# Side-chain changes at the interface between a minibinder and a Bacteroidota response regulator

The target was a DNA-binding response regulator from Bacteroidota, or possibly one domain of it: MKSKIEILIVDDHKMFLEGLSSILSSEEHIHVAAILTEGREALAYLDRHHVDLVMTDISMPIMDGVELNAALKKHPVCPKTLVVSTESNPPTIQKLIKGGADGYLLKNAEKKELLTAIERIAEGGKYFSKEVQDKYTESLFATVPKVNVHAELSKREKEILSLIVEEYTAHEIAEKLFISQHTVNTHRKNLLSKLGVKNTAGLVKHTIINGLLK

The starting binder was a 66-residue minibinder: SNEQFEMYYITKLMLEYMRARQRRRARGEVDEDDMTLEEVIAMLRELPLPEDLFEVFKTFLEQLAQ

In the starting model, binder helix 3 lay against a largely hydrophobic target patch formed by I97, F128, Y136 and L140. Helix 1 ran from the target loop around F141 and V144, past I208, to polar residues including K130, D134 and E167. All structures and binding effects described here were computed, and none was measured.

Each design was compared with the parent sequence, meaning the best one up to that point. Residues cited with numbers up to 66 belong to the binder, and all higher numbers to the target.

## Helix 3 near target Y136, and the contacts of helix 1

The first design carried L53->H, which was predicted to improve binding. Histidine kept the leucine's contact between helix 3 and target L140 and added a hydrogen bond to Y136, while binder D52 gained a salt bridge to K98. A ring able both to pack and to hydrogen-bond probably suited this edge of the patch. The design became the parent sequence.

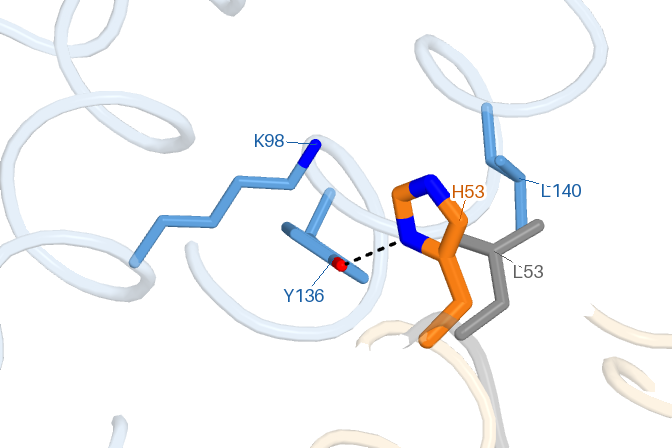
L53->H beside target K98, Y136 and L140, with the old side chain in gray, the new one in orange and target residues in blue. Each close-up shows one of several predicted models, with close polar atoms joined by dashes; the text follows the consensus of the predictions, so the two can differ.

The modelled interface after S1->M + M14->W + E46->I was about as stable as before. M1 made no lasting contact, W14 exchanged packing against target I208 for a glancing touch on V204, and I46 in helix 2 only grazed K205. The binder shifted, its T59 reaching F128 and its R24 losing a salt bridge to E167. Gains and losses may have cancelled, and the changes were not kept.

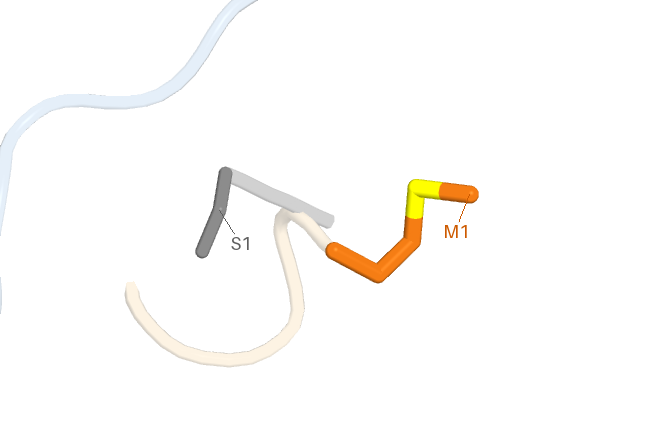
S1->M, with no target residue near enough to be drawn.

Weaker binding was computed for E16->Q + R19->G in helix 1. Q16 removed a like-charge pairing with target E166 and hydrogen-bonded to it and S162. Glycine, however, gave up the arginine's salt bridge to D134, hydrogen bond to Q133 and packing against K130. That loss may have dominated, although the changes were not separated.

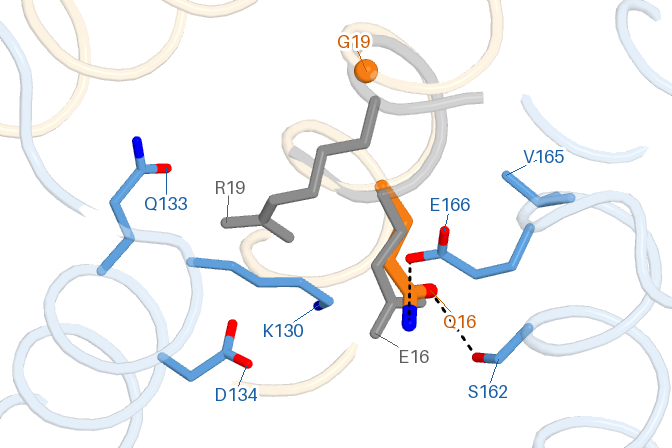
E16->Q + R19->G with target K130, Q133, D134, S162, V165 and E166.

Next came F5->A, which was expected to worsen binding. Alanine, near the start of helix 1, still met target V144, P145 and V147 but no longer reached V149. The smaller side chain presumably covered this hydrophobic loop less well in that pose, and new salt bridges from binder E6 and R23 did not compensate.

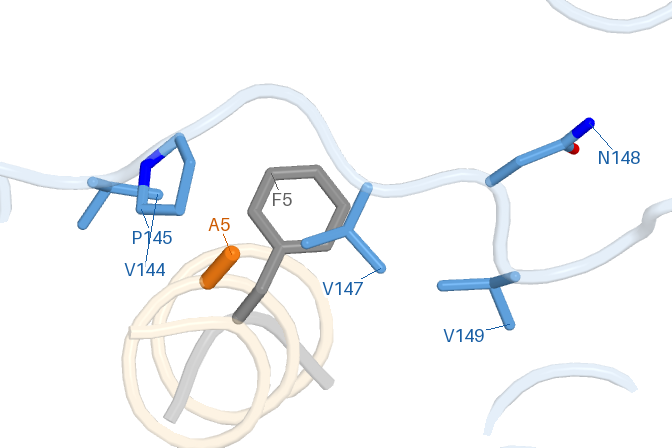
F5->A against target V144, P145, V147, N148 and V149.

After A20->M, the predicted stability of the interface was essentially unchanged. The longer helix 1 side chain rested on target L212 instead of E167, and binder R24 lost its salt bridge to E167. A hydrophobic gain may have offset an electrostatic loss, and the parent sequence stood.

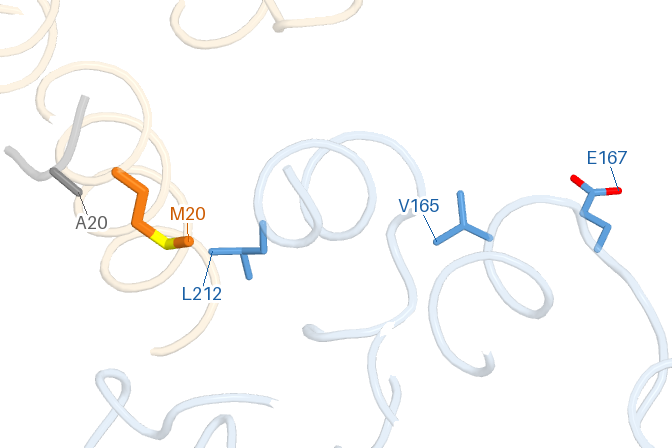
A20->M with target V165, E167 and L212.

The calculations for Y8->A + L13->G gave tighter binding. Tyrosine had lain across target T137, E138, F141 and V144, whereas alanine met only F141, and glycine lost the leucine's contacts with V165 and T207. These losses did not explain the gain, though trimming helix 1 may have allowed the repositioning that accompanied it. Both changes were carried forward.

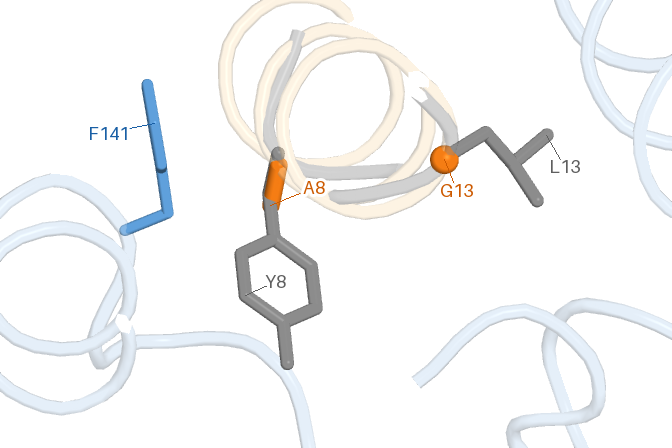
Y8->A + L13->G near target F141, with the old binder superposed on the new pose.

## The target's F141 loop and the patch around Q133

The combination Q4->M + F5->N + Y9->F was predicted to leave binding much as it was. As the binder moved, M4 settled against target F141, N5 traded packing on V144 for marginal contact with T143 and P145, and position 9 passed from G211 and L213 to L195 and H206. This end of helix 1 appeared to accept several arrangements, and the parent sequence was retained.

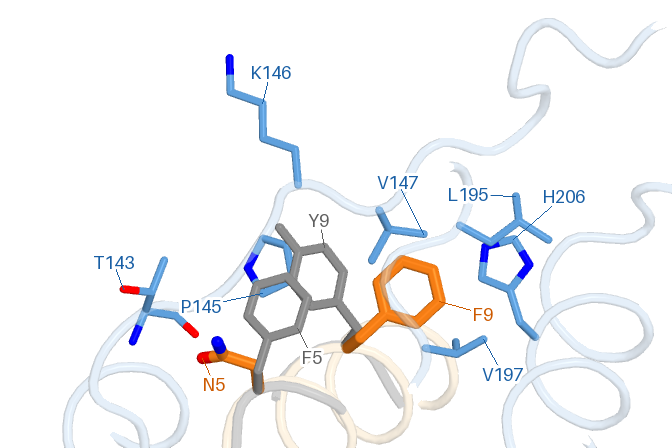
F5->N + Y9->F near target T143, P145, L195 and H206, with the old binder superposed on the new pose.

The interface after F60->Y + Q63->W was predicted to be far less stable, and the binder could not be placed reliably. In the parent sequence, F60 of helix 3 sat among target I97, F128, Q133 and Y136, while Q63 hydrogen-bonded to Q133 and the F128 backbone. An added hydroxyl may have fitted the hydrophobic site poorly, or the bulky tryptophan may have disrupted those bonds.

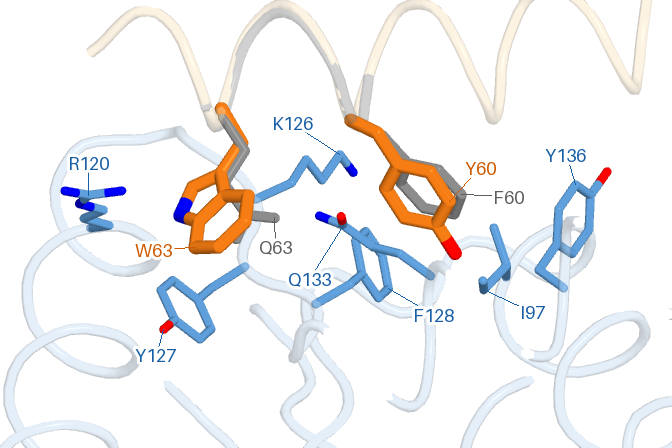
F60->Y + Q63->W laid onto the earlier pose, near target I97, Y127, F128, Q133 and Y136.

Tighter binding was computed for F5->A + A8->Y + L64->Y. In a shifted pose, A5 lay against target T143 and V144 and formed a main-chain hydrogen bond with the backbone of A142. The restored Y8 covered T137, E138, F141 and T143. On helix 3, Y64 packed against and hydrogen-bonded to Q133, which leucine had scarcely reached, although binder Q66 lost hold of R120.

Because F5->A alone had been unfavorable earlier, its effect may have depended on the pose, or the other changes may have outweighed it. All three entered the parent sequence.

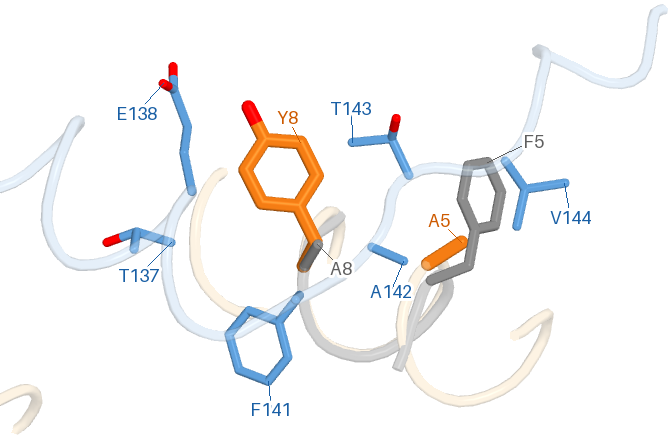
F5->A + A8->Y with target T137, E138 and F141 to V144, the old binder superposed on the new pose.

## The charged surface around target D134 and E167

The change R23->V was expected to weaken binding. Arginine had formed a salt bridge from helix 1 to target E167, and the short, uncharged valine made no persistent contact. Loss of the ion pair was the likely cause, perhaps together with valine's poorer fit in a helix.

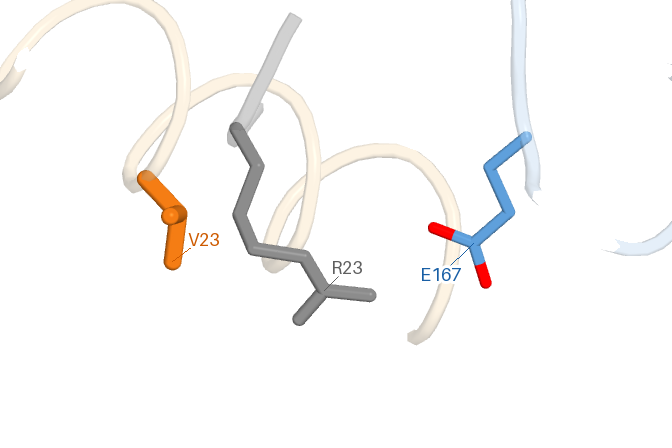
R23->V beside target E167.

With K12->F + R19->Q, the modelled interface was far less stable. Position 12 stayed at the margin, brushing target D134 instead of T137. Q19 still lay against K130 but lost the bonds to Q133 and D134, and a new salt bridge from binder E16 to K130 did not make up the difference. Like the earlier glycine design, this suggested a need for arginine's reach and charge, though F12 may also have contributed.

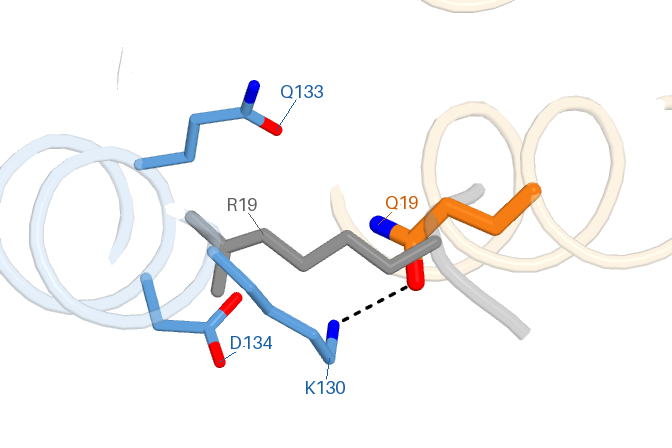
R19->Q with target K130, Q133 and D134.

## Helix 1 and the target surfaces around F141 and I209

For N2->L, the computed binding was weaker. Asparagine, at the tip of helix 1, had only skimmed target V144, and leucine found no stable partner as the binder shifted. Such sparse contacts did not account for the result.

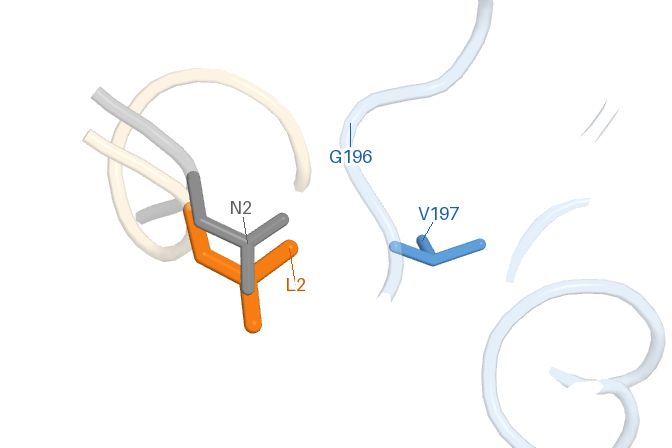
N2->L near target G196 and V197, with the old binder superposed on the new pose.

The pair Y8->S + F57->K was predicted to worsen binding greatly, leaving no dependable model of the complex. Y8 from helix 1 and F57 from helix 3 had both packed against target T137 and F141, with F57 also covering Y136 and L140. Since a small residue at position 8 had been tolerated in another background, a charge placed on the hydrophobic patch was the likelier cause, but it was not tested alone.

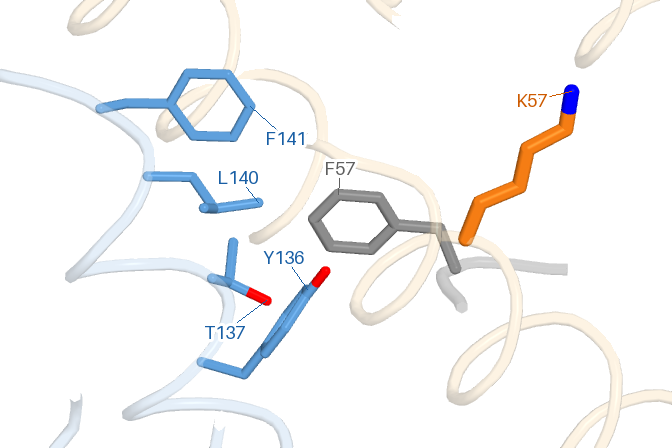
F57->K laid onto the earlier pose, with target Y136, T137, L140 and F141.

The interface following I10->K was predicted to be roughly as stable as before. Isoleucine had rested on target K205 and I209, whereas lysine held no consistent contact and the pose moved. This helix 1 contact therefore seemed dispensable, though the parent sequence kept I10.

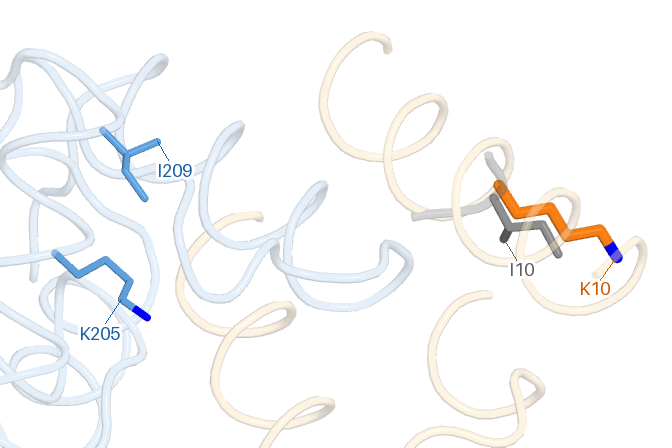
I10->K with target K205 and I209.

Much weaker binding was computed for A5->L + L15->R + Y17->W. L5 moved onto target P145 without the backbone bond to A142, and position 17 remained peripheral. R15 formed hydrogen bonds to Q133 and T137 and a salt bridge to D134, but in the altered pose binder R19 lost its own bonds to Q133 and D134. The new arginine may simply have competed for the same partners, while leucine may have unsettled the loop contact.

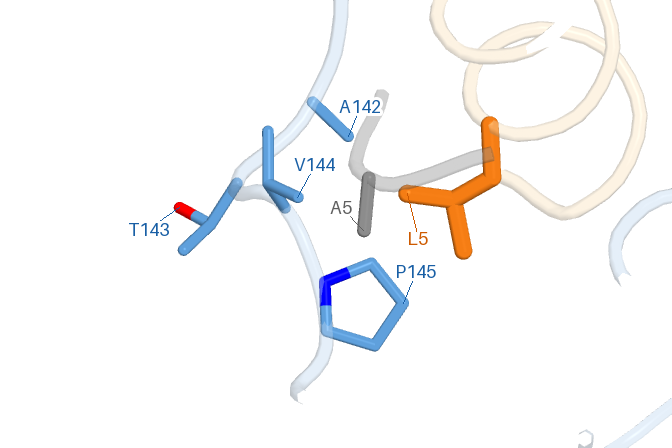
A5->L against target A142, T143, V144 and P145.

The set M7->F + E16->Q + E29->L was expected to impair binding severely. F7 met target F141 as methionine had. Q16 removed a negative charge near D134 and E167, L29 in the binder loop removed another near E172, and neither engaged the target steadily. Relieving repulsion would ordinarily help, so the contacts left this outcome unexplained.

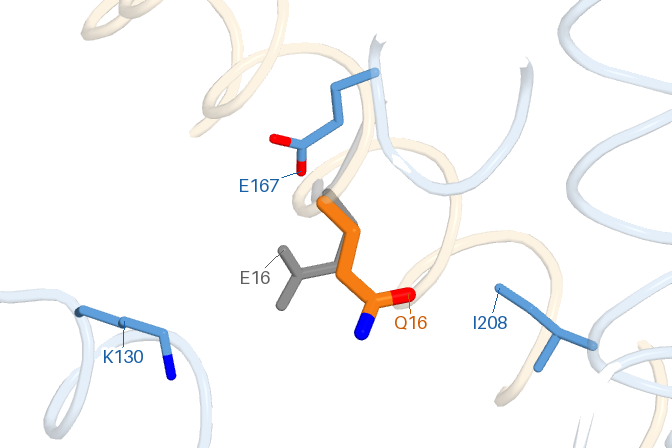
E16->Q with target K130, E167 and I208.

## The interface as a whole

The best design carried F5->A + L13->G + L53->H + L64->Y, had a confidently modelled interface and was predicted to bind far better than the start: SNEQAEMYYITKGMLEYMRARQRRRARGEVDEDDMTLEEVIAMLRELPLPEDHFEVFKTFLEQYAQ

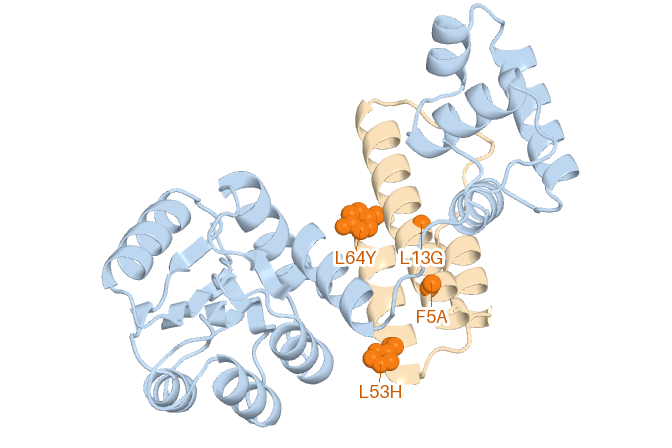
The whole final complex, with the target in pale blue, the binder in pale orange and side chains that differ from the start as orange spheres.

The predictions favored a helix 3 with a hydrophobic center and hydrogen-bonding edges. Binder V56, F57 and F60 covered the target patch of I97, F128, Y136 and L140, while H53 bonded to K98 and Y136, and Q63 and Y64 to Q133. Only the benefit of histidine at position 53 was isolated by a single change.

On helix 1, they favored arginines at positions 19 and 23, facing target D134 and E167. In the best pose, with glycine at position 13, a small residue at position 5 and tyrosine at position 8 fitted the F141 loop, although preferences here appeared to depend on context.

The predictions argued against removing either arginine or placing leucine at position 2. On the evidence of combined changes, they also disfavored a charge at position 57, larger residues at positions 60 and 63, and a competing arginine at position 15. Neither extra hydrophobic bulk at the margins nor neutralizing binder E16 brought a predicted gain in the designs that included them.